# A minibinder against the head decoration protein of Sphingobium yanoikuyae

The starting design was a 75-residue minibinder that set two helices against the Sphingobium yanoikuyae head decoration protein.

Target: MNDLAPLMTDTIGAWVKPYKRTATGMPIKGDVITYSAHITYAPDMRRSQVPGASSTVLTAPAATVWLVDHPGIVAVGDIFTLPDGSDLKAARTERRSNGINTITKVFLS

Starting binder: SRRRRLFLQRMLRFLRDAKRNGTYSKSMLEDAGLILQGELEAAEAAPFETPDLRGAKRAYVQAKAVWDELMRRVN

The two are predicted to dock like this:
């Protein structure tokens, strides 16, 4: 049995759904479930050095979260609290199964 | 970049341990490869070279070499 758990040395907090919301529709933080994960942070100060490339709107996530055998399905809009305390939303998700493990990749913004 | 260097060094150790112990499979390597590629892409997007960024890229090269060897064994 092969397991990527040794690589999942970060923790991430998943906000428990459904969310309560303010009068303006902003989600209010409730219960949070923590999971082991690996977080790939975007580099700081990244600016397009190619003028045309920046205008093509590359969706650059603030962080990418890797989850192994995550028990739920992550939907676009799901909110996570990162180790630095920032709250980010899933802008895109990918889920792949190879018959032994399921990898969930969450692009946070 | 220090964080990225440390993770890639951990990935290198993980792959070396898997090689030593024979505890790898094609599926495990494919998943590890996705993570490695993601870290490389993030490292290459950095605007400036630093010692930690160079160390991260060096650790990537080492980890990728082990990964390539193991992938050859399972293919």
């Amino acid at each position: 049995m092969n397991d990527l758990a040794p690589l999942m040395t970060d923790t991430i907090g998943a906000w428990v759904k459904p969310y309560k919301r303010t009068a303006t529709g902003m989600p209010i933080k409730g219960d949070v479930i923590t999971y082991s994960a690996h977080i790939t942070y975007a580099p700081d100060m990244r600016r397009s050095q190619v003028p045309g490339a920046s205008s093509t709107v590359l969706t650059a996530p603030a962080a990418t979260v890797w989850l192994v055998d995550h028990p739920g399905i992550v939907a676009v809009g799901d909110i996570f609290t990162l180790p630095d305390g920032s709250d980010l939303k899933a802008a895109r998700t990918e889920r792949r199964s190879n018959g032994i493990n399921t990898i969930t990749k969450v692009f946070l913004s | 970049s220090r964080r990225r260097r440390l993770f890639l060094q951990r990935m290198l150790r993980f792959l070396r341990d898997a090689k030593r112990n024979g505890t790898y499979s094609k599926s495990m390597l494919e998943d590890a490869g996705l993570i490695l590629q993601g870290e490389l892409e993030a490292a290459e997007a950095a605007p400036f070279e630093t010692p930690d960024l160079r160390g991260a890229k060096r650790a990537y090269v080492q980890a990728k070499a082990v990964w390539d060897e193991l992938m050859r064994r399972v293919n």

On binder helix 1, R3 formed a salt bridge with target D10, and R3 and R4 hydrogen-bonded to the target backbone at I39 and Y41. Binder F7, R10, M11 and F14 gathered around target L7. On helix 2, binder M28 and D31 met target L4, L34 and I35 rested on target W66, and E39 hydrogen-bonded to target H38 and T40.

All structures and effects on binding described here were computed, not measured. Each round made one binder mutation in the best design so far and was judged against that design.

## The two ends of helix 2

Round 1 made S27N, at a serine that grazed target N98. The ranking hardly moved. The asparagine brushed target I100 as well as N98, probably too lightly to matter.

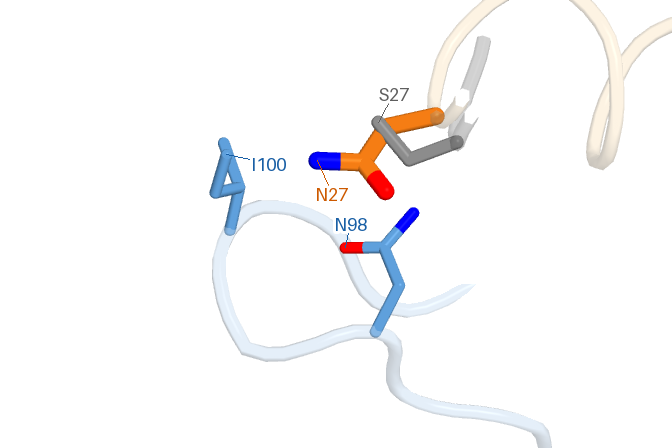
S27N near target N98 and I100, with the old side chain gray, the new one orange and target residues blue. Each close-up shows one of several predicted models, with close polar atoms joined by dashes; the text follows the consensus of the predictions, so the two can differ.

Round 2 tried A46E in the loop after helix 2, where alanine had no steady target contact. Binding was predicted to stay much the same. The glutamate reached target P43, whose ring offers no partner for a charge.

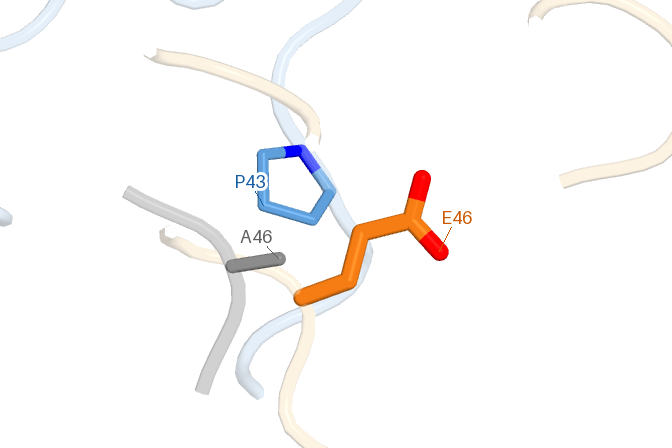
A46E beside target P43.

In round 3, D31E lengthened an aspartate that lay against target L4. The two designs came out about level. The glutamate kept L4 and hydrogen-bonded to target N98, while binder F48 met target R47. Exposed hydrogen bonds often add little because water competes for them.

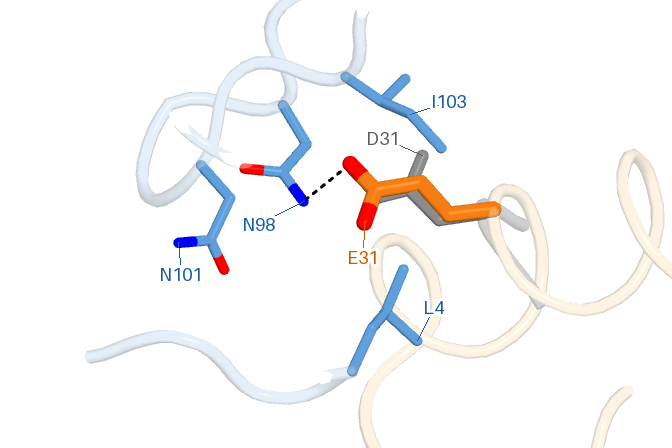
D31E with target L4, N98, N101 and I103.

Round 4 returned to the serine at the edge of target N98 with S27L. Again the prediction showed no real change. Leucine made fuller contact with N98, but this position seemed indifferent to polarity.

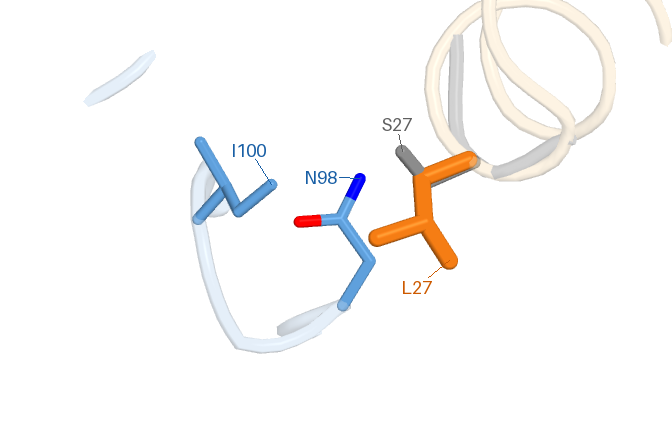
S27L with target N98 and I100.

Round 5 made P47L, replacing a loop proline with no steady target contact. This design ranked lower. The binder shifted, bringing the leucine to target L7, while binder F7 left L7 and binder F14 and D31 left target L4. Proline's rigidity may have helped maintain the original arrangement. None of the mutations up to this point was kept.

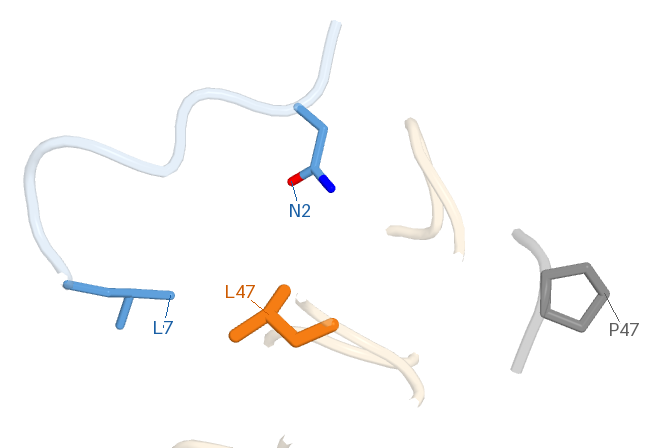
P47L with target N2 and L7, the old binder overlaid on the new pose.

## Helix 2 across the target's strands

In round 6, G38N added a side chain where glycine had only skimmed target T40. The mutation was predicted to stabilize the complex and was carried forward. The asparagine hydrogen-bonded to T40 and lay against target W66, and binder S27 gained a hydrogen bond to target N98. A small amide probably filled vacant space while satisfying the threonine hydroxyl.

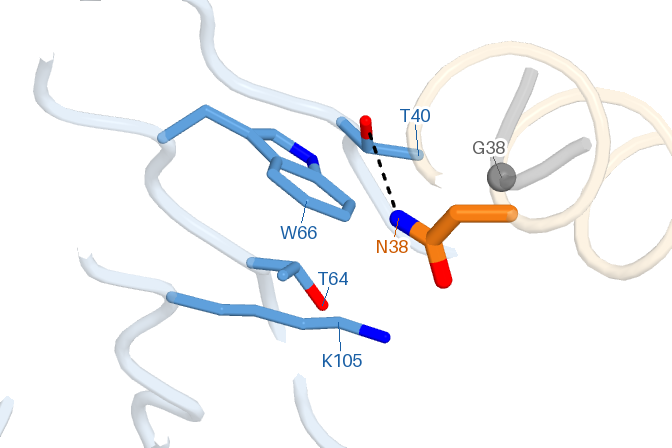
G38N among target T40, T64, W66 and K105.

Round 7 tested E39R, reversing the charge of the glutamate bonded to target H38 and T40. It came out behind in the prediction and was dropped. In a shifted pose, the arginine paired with target D10, while binder R3 lost its contacts with target D10, I39 and Y41. The new salt bridge apparently came at the expense of established interactions.

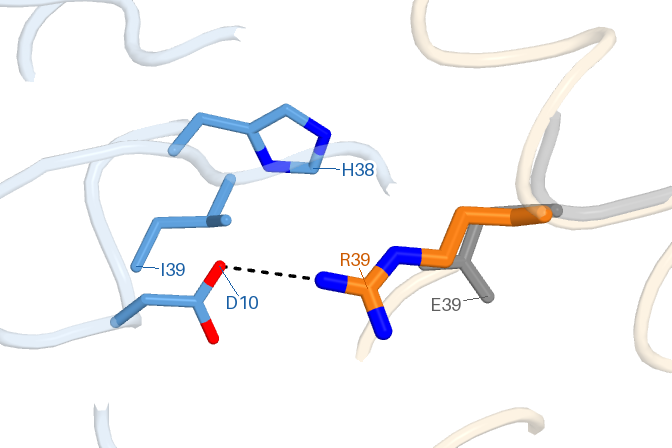
E39R with target D10, H38 and I39, the old binder overlaid on the new pose.

Round 8 made D31I. The aspartate by then touched target L4 and I103 and formed a salt bridge with target R96. Predicted binding was essentially unchanged, so the aspartate stayed. Isoleucine kept both nonpolar contacts, perhaps fitting them well enough to offset the missing salt bridge.

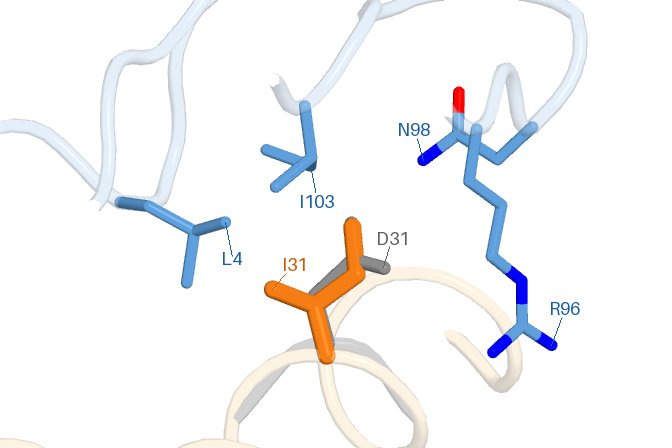
D31I with target L4, R96, N98 and I103.

Round 9 introduced L34W, at a leucine whose only partner was target W66. This design ranked far higher and became the best design so far. Tryptophan kept W66 and extended across target E94, R96, I103 and K105, and binder R10 settled against target L7. The broad indole ring probably covered surface that leucine could not reach, including the hydrocarbon stems of the charged side chains.

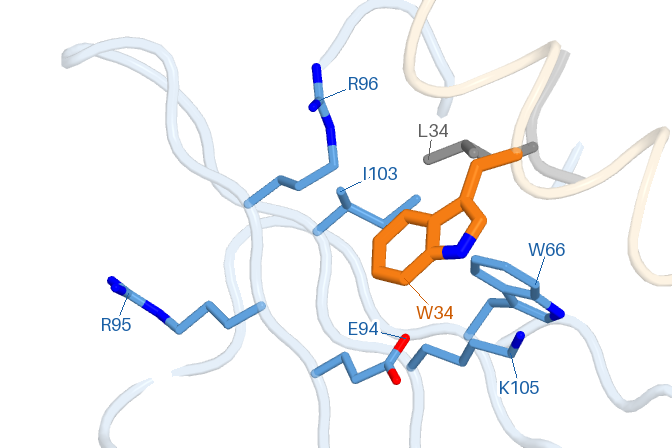
L34W with target W66, E94, R95, R96, I103 and K105.

In round 10, W34V put a small branched residue in place of the tryptophan spanning that patch. The mutation was expected to reduce affinity sharply, and W34 was retained. Valine reached only target W66, while binder I35 lost target I103 and binder R10 lost target L7. Together with the leucine result, this suggested that the patch needed breadth as well as hydrophobicity.

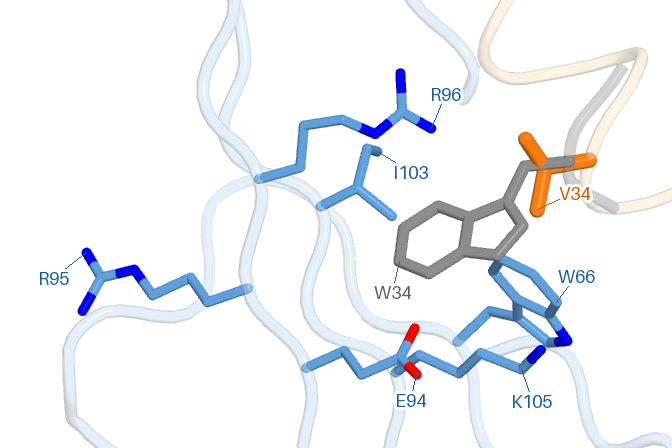
W34V with target W66, E94, R95, R96, I103 and K105.

Round 11 tried N38R. The asparagine had been hydrogen-bonding to target T40 and K105 and leaning on target W66. The variant was predicted to bind much worse and was set aside. Arginine still touched T40 and W66 but traded the original hydrogen bonds for one to target T64. It was probably too long for the site, and its positive charge was a poor match for nearby K105.

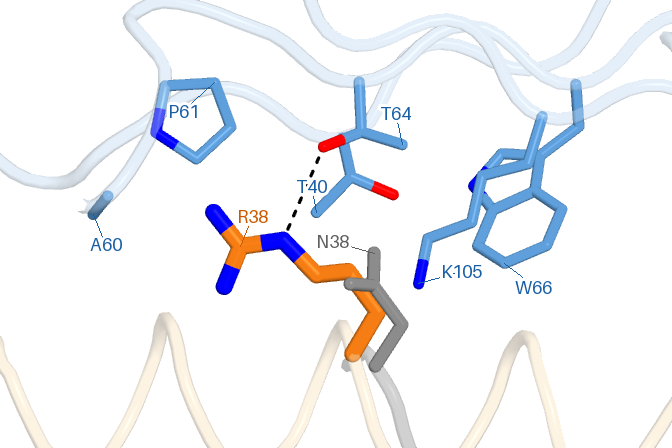
N38R with target T40, A60, P61, T64, W66 and K105.

## The far part of helix 2 and its loop

Round 12 made F48E, at a loop phenylalanine resting against target R47. The design ranked lower and was not kept. Despite its complementary charge, glutamate found no steady partner, and the distant salt bridges from binder E30 and D31 to target R96 disappeared. The contacts did not show how a loop mutation caused that.

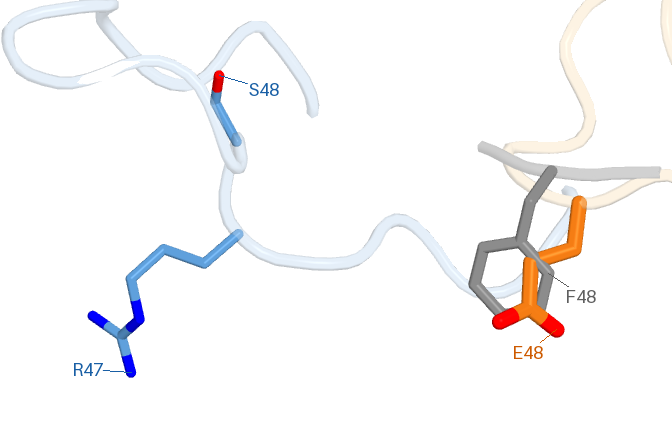
F48E near target R47 and S48.

Round 13 revisited the glutamate bonded to target H38 and T40 with E39L. The mutation was predicted to destabilize the complex severely and was discarded. Leucine only grazed target W66, and the binder moved. Helix 1 found new contacts, but binder R4 lost the backbone of target Y41 and binder F14 lost target P6. Both replacements of E39 had displaced the binder, suggesting that its hydrogen bonds fixed the helices in position.

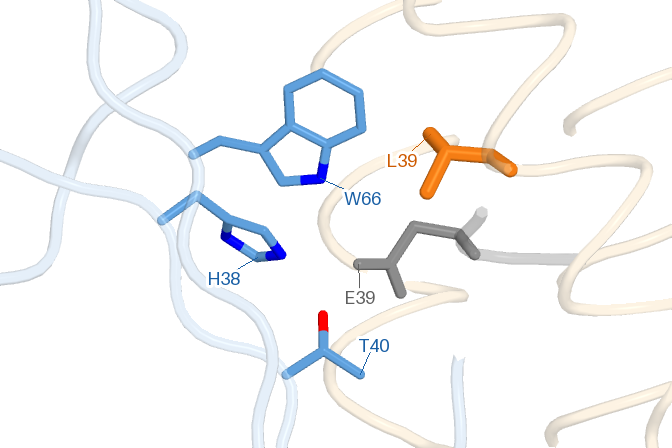
E39L with target H38, T40 and W66.

In round 14, A45T enlarged an alanine touching target P43. The prediction was nearly a tie, and alanine remained. Threonine preserved the P43 contact, while binder F48 left target R47 at no evident cost.

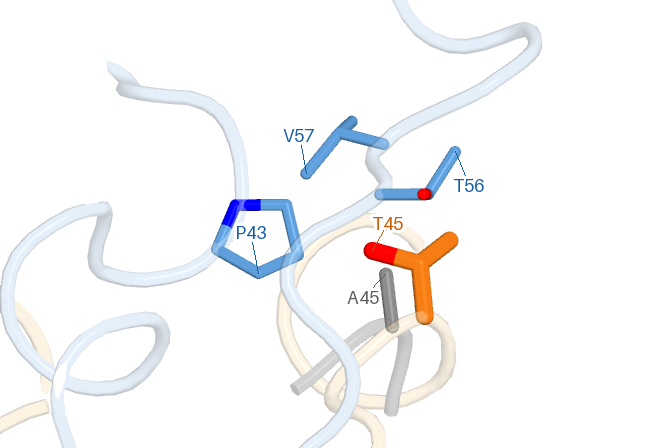
A45T with target P43, T56 and V57.

Round 15 made F48Y, adding a hydroxyl to the ring beside target R47. It ranked about the same and was not adopted. Tyrosine had no steady target contact either, so losing R47 alone was unlikely to explain the glutamate result. An aromatic ring might instead have supported the binder's own loop.

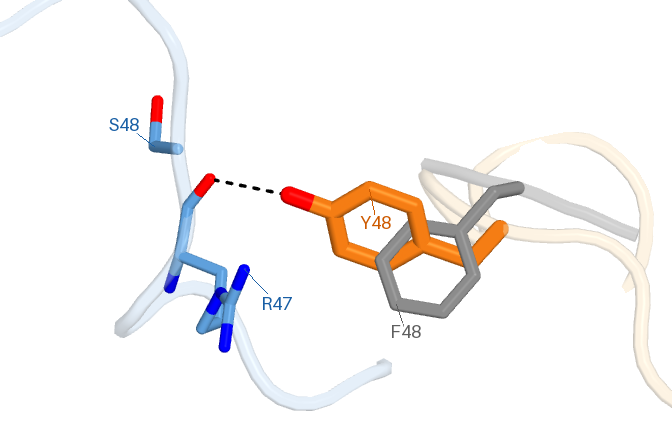
F48Y near target R47 and S48.

## Helix 1 and the edge near target P43

Round 16 tested F7Y, at a phenylalanine lying against target L7 and H38. It was predicted to bind worse, so F7 stayed. Tyrosine kept both partners and hydrogen-bonded to the L7 backbone. However, binder R10 exchanged its L7 contact for a bond to the target P6 backbone, and binder E30 lost target R96. Accommodating the hydroxyl may have disturbed the neighboring packing.

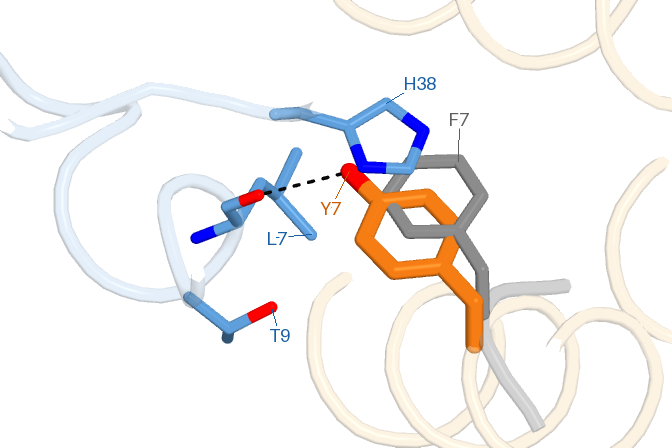
F7Y with target L7, T9 and H38.

In round 17, F14I shrank a side chain that covered target D3, L4, P6 and L7. No clear change in affinity was expected, and the mutation was not kept. Isoleucine held only P6 and L7, and other contacts lapsed, including binder R4's bond to target Y41. The nonpolar contact that remained was apparently sufficient.

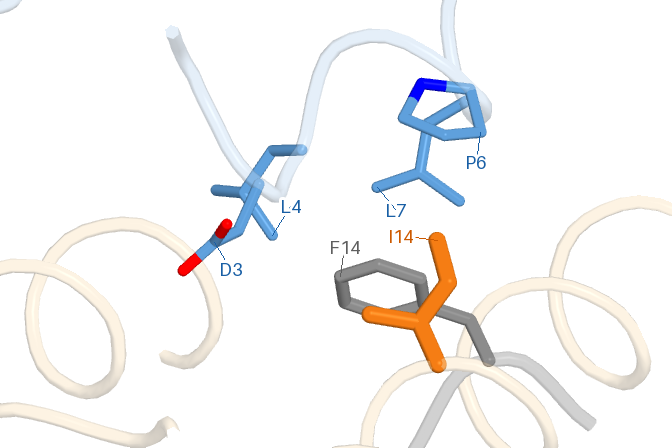
F14I with target D3, L4, P6 and L7.

Round 18 made A45G, removing the methyl group that met target P43. The designs ranked alike, and alanine again remained. Glycine scarcely reached P43, and binder F48 left target R47. As with threonine, this edge seemed to contribute little.

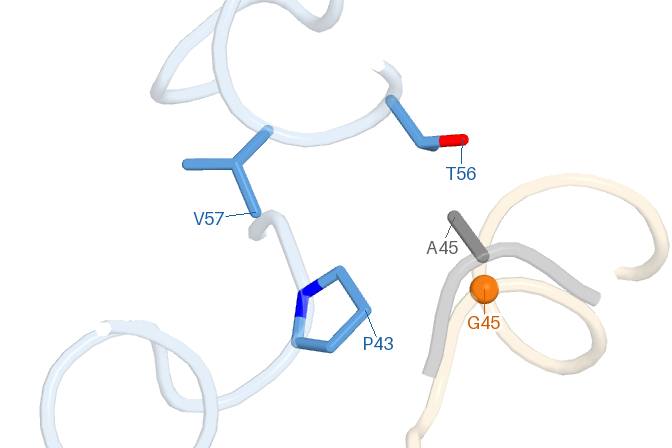
A45G with target P43, T56 and V57.

Round 19 tried R10A, shortening an arginine that lay along target L7 and T9. It came out far behind in the prediction and was dropped. Alanine made only glancing contact with L7, and binder E30 and D31 lost their salt bridges to target R96. Arginine's long stem probably served as a packing surface that steadied the wider interface.

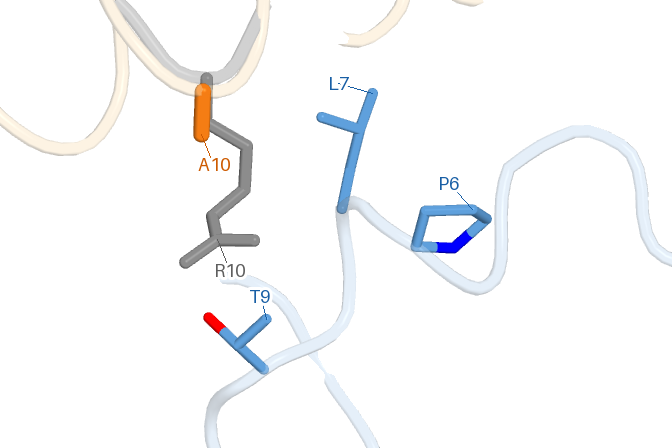
R10A with target P6, L7 and T9.

## The whole interface

The best design overall carried L34W+G38N. It ranked far higher than the start, and its interface was predicted with confidence.

Final binder: SRRRRLFLQRMLRFLRDAKRNGTYSKSMLEDAGWILQNELEAAEAAPFETPDLRGAKRAYVQAKAVWDELMRRVN

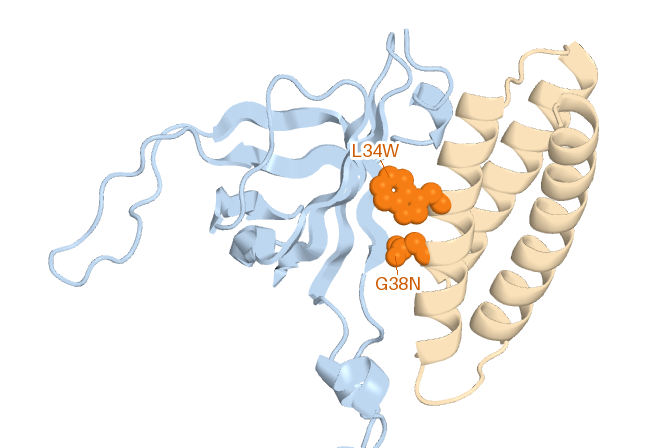
The final complex, with the target pale blue, the binder pale orange and the side chains changed from the start shown as orange spheres.

The predictions favored three neighboring residues on binder helix 2: a broad aromatic at 34 over target W66, E94, R96, I103 and K105; a compact amide at 38 between target T40 and K105; and glutamate at 39, bonding to target H38 and T40. On helix 1, they favored phenylalanine at 7 and a long arginine at 10 against target L7. Binder R3 and R4 also made polar contacts in the final model, but neither was varied.

Binder positions 14, 27, 31, 45 and 46 tolerated the substitutions tried, and 48 accepted either phenylalanine or tyrosine. The predictions argued against a small side chain at 10 or 34, arginine at 38, a hydroxyl on the ring at 7, glutamate at 48, and replacing E39 or P47. New contacts were favored where they filled out the strand surface around target W66 without displacing those already holding the binder.